The starting design was a nanobody modelled against a DUF4406 domain-containing protein from Methanobrevibacter sp. All structures and binding effects described here were predicted by computer, and none was measured at the bench.

Target sequence: MSKLKIMLSRPMKGKTKTEIDKDTNEMANLIFDYYGEATYDIMSSIVEDHTEKSELECFSESIFFMSQADMLAMGHGWENSRGCKLEHEIAKAYNVPIIYLDDIKKELCE

Starting nanobody: QVQLVESGGGLVQTGGSLRLSCAASGRTLIGFTMGWFRQAPGKEREFVSSIGWNRRRTFYANSVKGRFTISRDNAKNTVYLQMNSLKAEDTAVYYCAAWPGPTRTPSPDDTNVYWGQGTQVTVSS

Backbone model:
């Protein structure tokens, strides 16, 4: 099987690096549990290192990664994040498939 | 850019069987759930069955459980529906669908869903 390339969209504003890493690990674990194999590639870690980049530059990099991804995965709380909402709107406008990890988590618990 | 093409529909007697196929073309639907919906004249389109990318997660509408079996071949980008013990109420246009994310049913109005053109299944007495 080809690797599934998934870009993560997760709220970061007001969070520490430790909190962001925890969220990223939780999202990766859900993706692994749902697909059942190491058949995916997570495409978000570079975007997270933005201490020396403007917010708009970081967003520009997100758009580039989205263009390379098979899917955009929305993390918990994405509805309350400006960056996540913008990424979601771009994905919709350009027909990038979107998955919602809260829904994946719900299916896994059933 | 993605086309879903159903085949295998037709006329069959009550108690008979049909096997529907749906092939995706254009691009590979890596990670997508695939499934079947049906619409009888004058009714809303209803969920029939779905199967996840990993093929372990399958769901069936209560009206078809035990009679219909869904399967998929990811290498061929194809989903199948084996329909056994067909009844008059199974008469409908059957639509193939593909969508990202969970195998439990999306709304038919979900903008992330690809739809086929449909294939007619008619079950006669």
């Amino acid at each position: 099987m080809s690797k599934l390339k998934i870009m993560l969209s997760r709220p970061m504003k007001g969070k520490t690096k430790t909190e962001i890493d925890k969220d990223t690990n939780e999202m990766a674990n859900l993706i692994f549990d749902y697909y059942g194999e190491a058949t995916y590639d997570i495409m978000s870690s570079i975007v997270e290192d933005h201490t020396e980049k403007s917010e708009l530059e970081c967003f520009s990099e997100s758009i580039f990664f989205m263009s390379q991804a098979d899917m955009l995965a929305m993390g918990h709380g994405w509805e309350n994040s400006r960056g996540c909402k913008l990424e979601h709107e771009i994905a919709k406008a350009y027909n990038v498939p979107i998955i919602y990890l809260d829904d994946i988590k719900k299916e896994l618990c059933e | 850019q993605v086309q879903l093409v159903e085949s295998g529909g037709g006329l069959v007697q009550t108690g008979g069987s049909l096997r529907l196929s749906c092939a995706a073309s254009g691009r590979t639907l890596i990670g997508f759930t695939m499934g079947w919906f049906r619409q009888a004249p004058g009714k809303e389109r209803e969920f029939v069955s779905s199967i996840g990318w990993n093929r372990r997660r399958t769901f069936y509408a209560n009206s078809v459980k035990g009679r219909f079996t869904i399967s998929r071949d990811n290498a061929k980008n194809t989903v199948y529906l084996q329909m056994n013990s067909l009844k008059a109420e199974d008469t409908a246009v059957y639509y193939c669908a593909a969508w990202p994310g969970p195998t439990r049913t999306p709304s038919p109005d979900d903008t992330n869903v690809y739809w086929g053109q449909g294939t007619q299944v008619t079950v006669s007495s």

Residues are numbered sequentially along each chain, with no antibody scheme. The nanobody's CDR1 lay against the target's strand residues Leu4 and Met71 and the loop residue Pro97. CDR2 met the helical Tyr34, Tyr35 and Glu107, while CDR3 stretched from Pro97 and Ile98 to Ile104, Glu107 and Glu110. Each step was compared with the reference, the best design up to that point.

The first step was R57H/F59H in CDR2. Arg57 had rested on the target's Tyr34 and formed a salt bridge with its Glu107, which Phe59 also touched. Computed binding was essentially unchanged, and the starting design remained the reference. His57 still met Tyr34, but the salt bridge was gone and His59 found no lasting partner. Neither original contact with Glu107 therefore seemed essential.

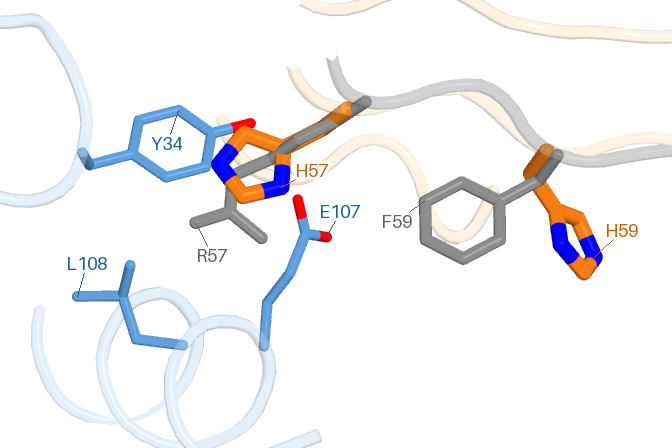
R57H/F59H near target Tyr34, Glu107 and Leu108, with old side chains in gray, new ones in orange and target residues in blue. Only one of the repeated predictions is pictured each time, with dashes for its possible hydrogen bonds; the text follows the consensus of the predictions, so the two can differ.

N54F replaced a CDR2 asparagine that hydrogen-bonded to the backbone of the target's Tyr34. The variant was predicted to bind more weakly and was set aside. Phe54 only grazed Tyr34, and the binder's Trp53 and Arg57 lost their packing on the target's Tyr35 and Tyr34, respectively. The ring could not replace the hydrogen bond and may have displaced its neighbors.

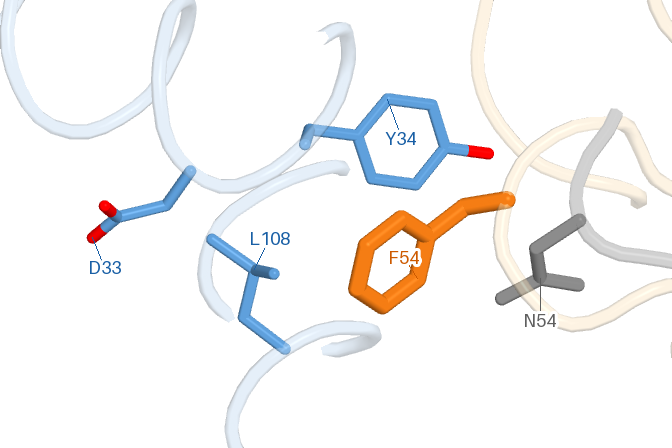
N54F near target Asp33, Tyr34 and Leu108, with the old binder overlaid on the new pose.

Next, T33W enlarged a CDR1 residue that had only brushed the target's Tyr34. Computed binding fell sharply, and the mutation was dropped. No reliable pose emerged, so the cause is uncertain, although tryptophan may have been too large for this position.

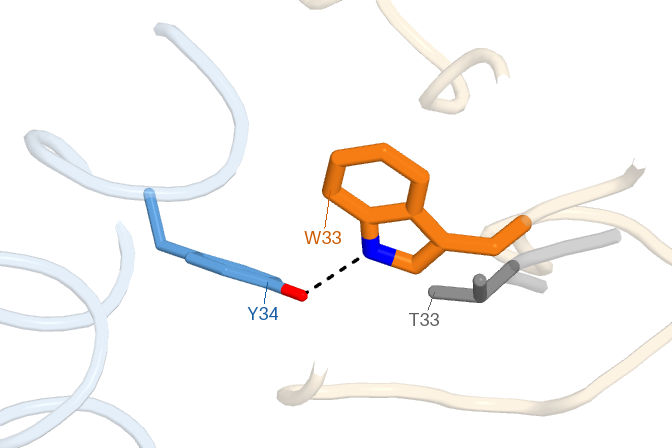
T33W beside target Tyr34.

I30S/R104A altered both ends of the interface. Ile30 in CDR1 had leaned on the target's Leu4, and Arg104 in CDR3 had made a backbone hydrogen bond to Glu107 and a salt bridge with Glu110. The pair was expected to hurt and was not kept. The complex could no longer be placed with confidence, and the two effects could not be separated.

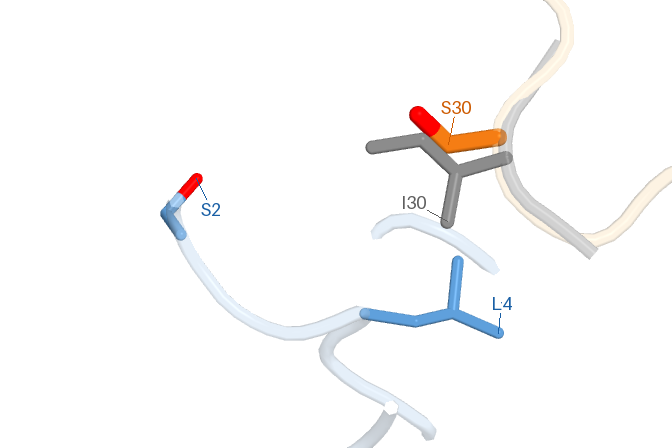
I30S near target Ser2 and Leu4.

G52L added a side chain at a CDR2 position with no stable target contact. The modelled interface improved, and this became the reference. Leu52 packed against the target's Glu107, and the nanobody shifted. Its Arg27 gained a hydrogen bond to the Lys3 backbone and a salt bridge with Asp70, while its Thr103 lost a backbone hydrogen bond to Glu107. Leucine probably filled empty space along the glutamate's nonpolar stem, though the new pose may also have contributed.

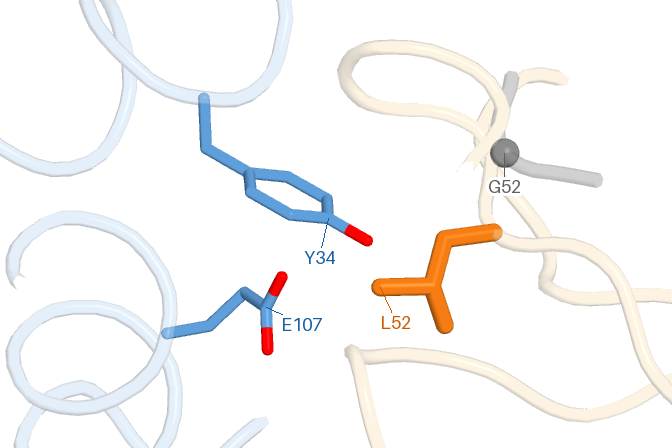
G52L near target Tyr34 and Glu107.

I30G then removed the side chain of Ile30, which now touched the target's Met1 and Leu4. It was predicted to be very harmful and was discarded. With no trustworthy pose to inspect, the likeliest explanations were lost hydrophobic contact and a more flexible CDR1.

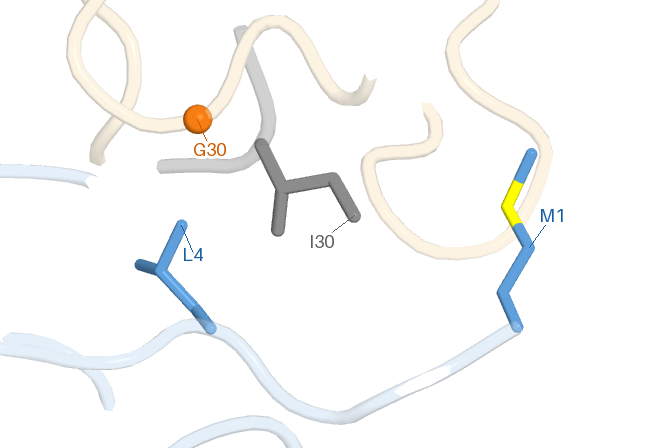
I30G near target Met1 and Leu4.

T28M lengthened a CDR1 threonine that had been in only faint contact with the target's Asp70. Computed binding went up, and Met28 joined Leu52 in the reference. The methionine reached the target's Pro97, and the binder's Arg57 came to rest on Glu110, although Asn54 lost its hydrogen bond to Tyr34. A long, flexible, nonpolar side chain appeared to suit a proline ring that threonine had not reached.

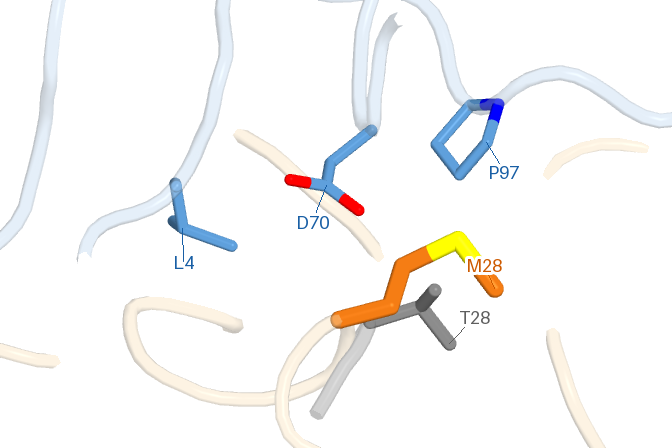
T28M near target Leu4, Asp70 and Pro97.

F32L trimmed the CDR1 ring that lay on the target's Met71 and Pro97. The modelled interface deteriorated, so Phe32 stayed. Leu32 held no consistent contact, and the binder's Met28 picked up Met71. Although leucine is also hydrophobic, it apparently lacked the reach and flat face needed to cover this patch.

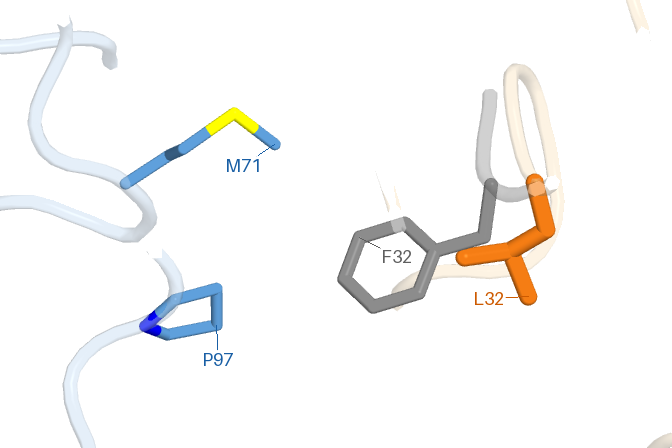
F32L near target Met71 and Pro97.

G101P changed a CDR3 glycine that skimmed the target's Tyr34, Tyr35 and Ile99. The variant was predicted to bind far more weakly and was abandoned. It yielded no dependable pose. Proline adds bulk, restricts the backbone and removes its amide hydrogen, any of which could have disturbed the loop.

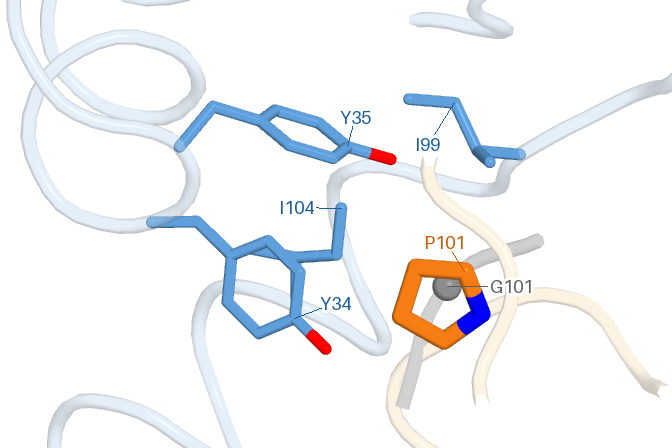
G101P among target Tyr34, Tyr35, Ile99 and Ile104.

R104E/D110W changed two CDR3 residues. Arg104 had formed a salt bridge with the target's Glu110, whereas the binder's Asp110 had no regular partner. The pair was predicted to be helpful, and both mutations entered the reference. Neither new residue touched the target steadily. Elsewhere, the binder's Met28 and Pro100 gained backbone hydrogen bonds to Tyr40 and Tyr35, respectively, and Ile30 settled on Thr39, while Trp53 let go of Tyr35. The benefit may have come indirectly through loop shape, and neither mutation can be credited alone.

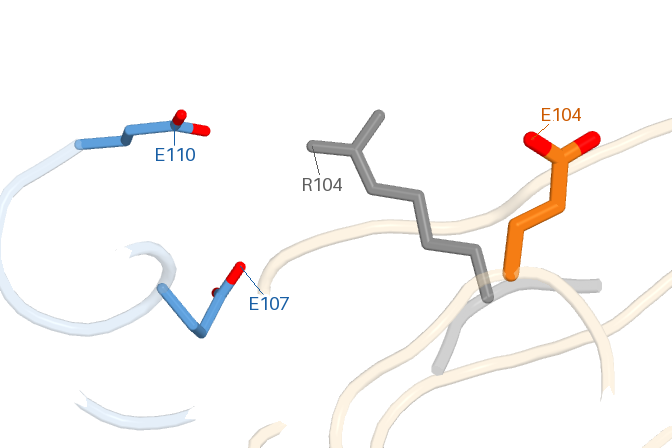
R104E near target Glu107 and Glu110.

In the I30M/T103K step, the binder's Ile30 began on the target's Thr39, with a backbone hydrogen bond to Tyr40, and its Thr103 lay against the target's Asp103. Computed binding went down, leaving the reference as it was. Met30 kept the hydrogen bond but not the packing, and Lys103 formed a salt bridge with Asp103. The backbone bonds from Met28 and Pro100 disappeared, a loss that the new charge pair apparently could not offset.

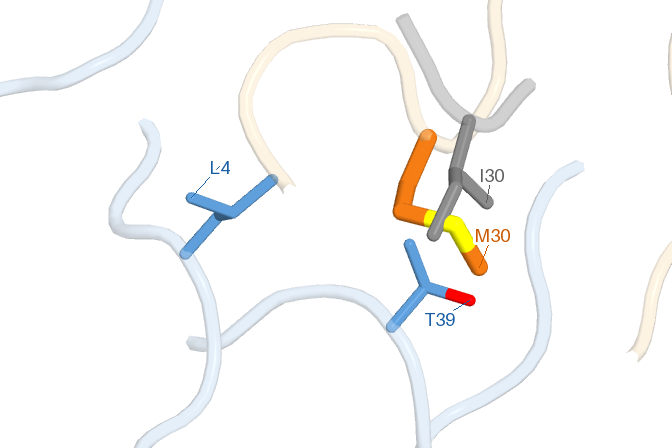
I30M near target Leu4 and Thr39.

F32L/Y114R combined the replacement of Phe32, then packed on the target's Pro97, with that of Tyr114, a CDR3 residue at the fringe of Asn95 and Pro97. The modelled interface deteriorated greatly, and both were rejected. Arg114 hydrogen-bonded to the Asn95 backbone, but Leu32 scarcely met Pro97, and the binder's Arg27 left Met1, Ser2 and Leu4 for Asp70. F32L had already been unfavorable alone, so it probably accounted for part of the decline.

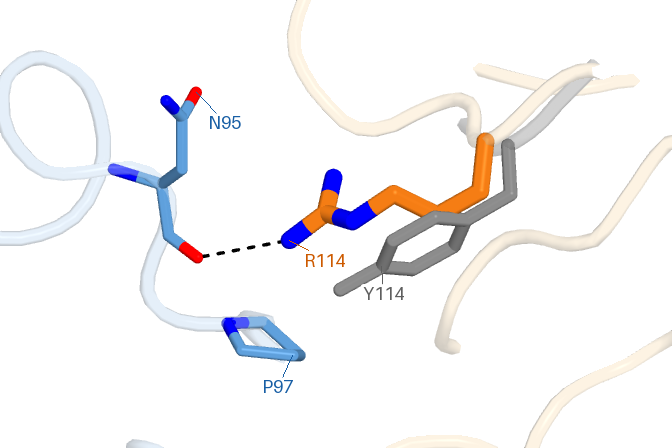
Y114R near target Asn95 and Pro97.

L52M exchanged the CDR2 leucine resting on the target's Glu107 for an unbranched side chain. The change was expected to hurt, and leucine was retained. Met52 still touched Glu107, and Trp53 regained Tyr35, but the distant bond from Met28 to the target's Tyr40 was lost. The local contacts did not explain the result; perhaps branched leucine held the pose more firmly.

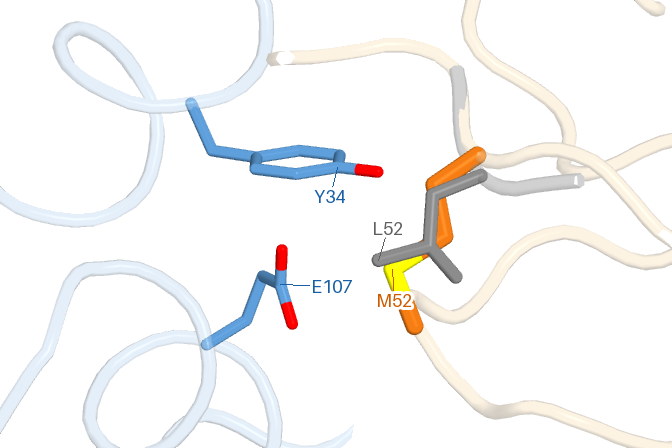
L52M near target Tyr34 and Glu107.

G101V/T103K replaced Gly101, which lightly touched the target's Tyr35 and Ile99, and Thr103, which sat on its Asp103. Computed binding dropped steeply, and the pair was not adopted. Val101 reached the target's Tyr100 and Lys103 paired with Asp103, but the backbone bonds from Met28 and Pro100 were again lost, as was Ile30's contact with Thr39. Together with G101P, this suggested little tolerance for a side chain at 101, although lysine may have shared the blame.

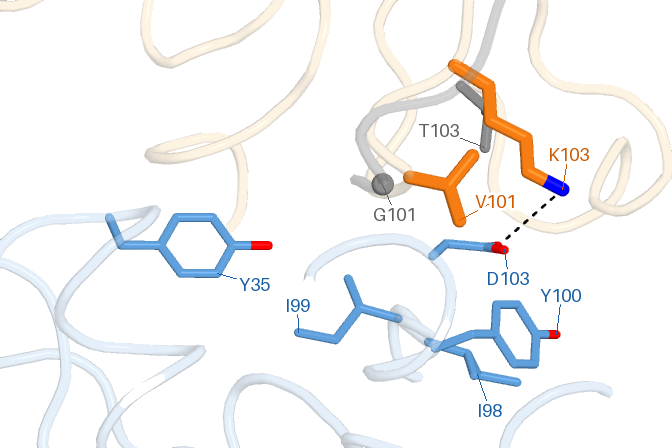
G101V/T103K near target Tyr35, Ile98, Ile99, Tyr100 and Asp103.

M28T/T111D restored threonine in place of Met28, which touched the target's Pro97 and bonded to Tyr40, and changed a CDR3 threonine that grazed Lys92. The variant was predicted to bind much more weakly and went no further. Thr28 hardly reached Pro97, Asp111 found no stable partner, and the binder's Asp109 lost its salt bridge with Lys92. The result agreed with the earlier benefit of Met28, but the added acid may also have unsettled CDR3.

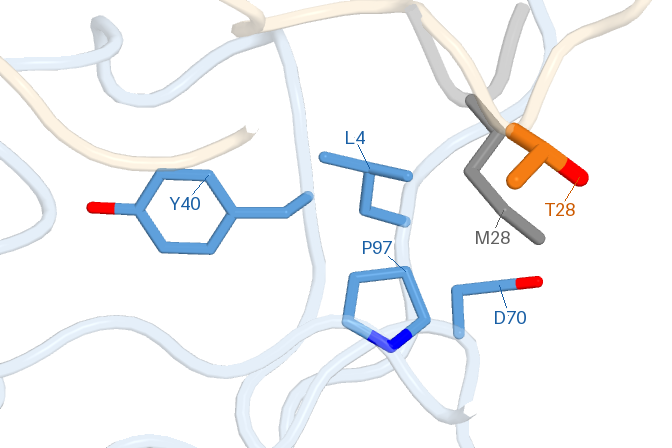
M28T near target Leu4, Tyr40, Asp70 and Pro97.

P100H replaced the CDR3 proline that lay on the target's Pro97 and Ile99 and made a backbone hydrogen bond to Tyr35. It was predicted to be strongly harmful, and the reference stood. His100 touched Met71 and Ile99 but lost Pro97 and the hydrogen bond, while the binder's Arg27 and Met28 lost their bonds to Ser2 and Tyr40. The compact, rigid proline had probably helped both CDR3 and nearby CDR1 sit close to the target.

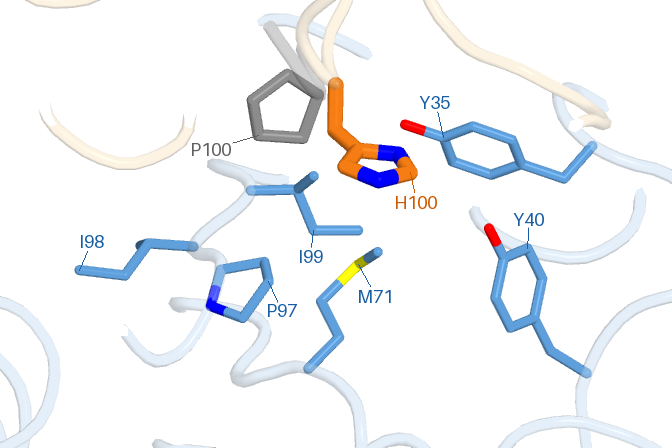
P100H among target Tyr35, Tyr40, Met71, Pro97, Ile98 and Ile99.

The best design overall carried T28M/G52L/R104E/D110W. It had a confidently modelled interface and was predicted to bind much more tightly than the starting nanobody.

Final nanobody: QVQLVESGGGLVQTGGSLRLSCAASGRMLIGFTMGWFRQAPGKEREFVSSILWNRRRTFYANSVKGRFTISRDNAKNTVYLQMNSLKAEDTAVYYCAAWPGPTETPSPDWTNVYWGQGTQVTVSS

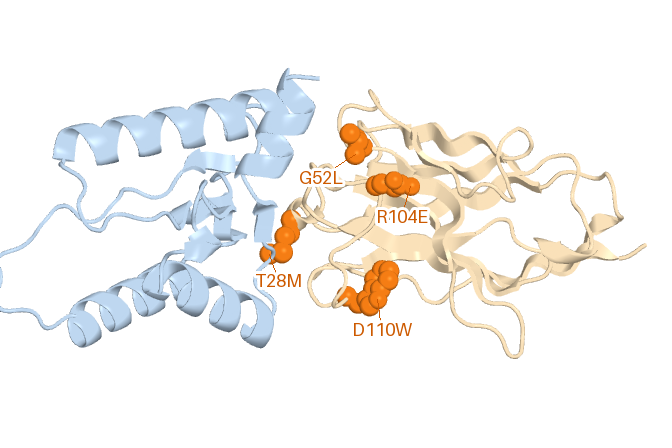
The final complex, with the target in pale blue, the binder in pale orange and the side chains that differ from the start as orange spheres.

For this target, the predictions favored nonpolar cover of Pro97 by the binder's long Met28, aromatic Phe32 and rigid Pro100, with Ile30 near Thr39 and branched Leu52 against Glu107. They also favored a small polar Asn54 beside the target's Tyr34, and the best design made backbone hydrogen bonds from Met28 and Ile30 to Tyr40 and from Pro100 to Tyr35. Its Pro102 lay among the target's helical residues, and its Asp109 paired with Lys92.

Salt bridges seemed to matter less than fit: those from binder positions 57 and 104 could be given up, and variants that gained one through Lys103 fared worse in the models. The changes to avoid, by these predictions, were shrinking Ile30 or Phe32, placing bulky rings at 33, 54 or 100, and replacing Gly101.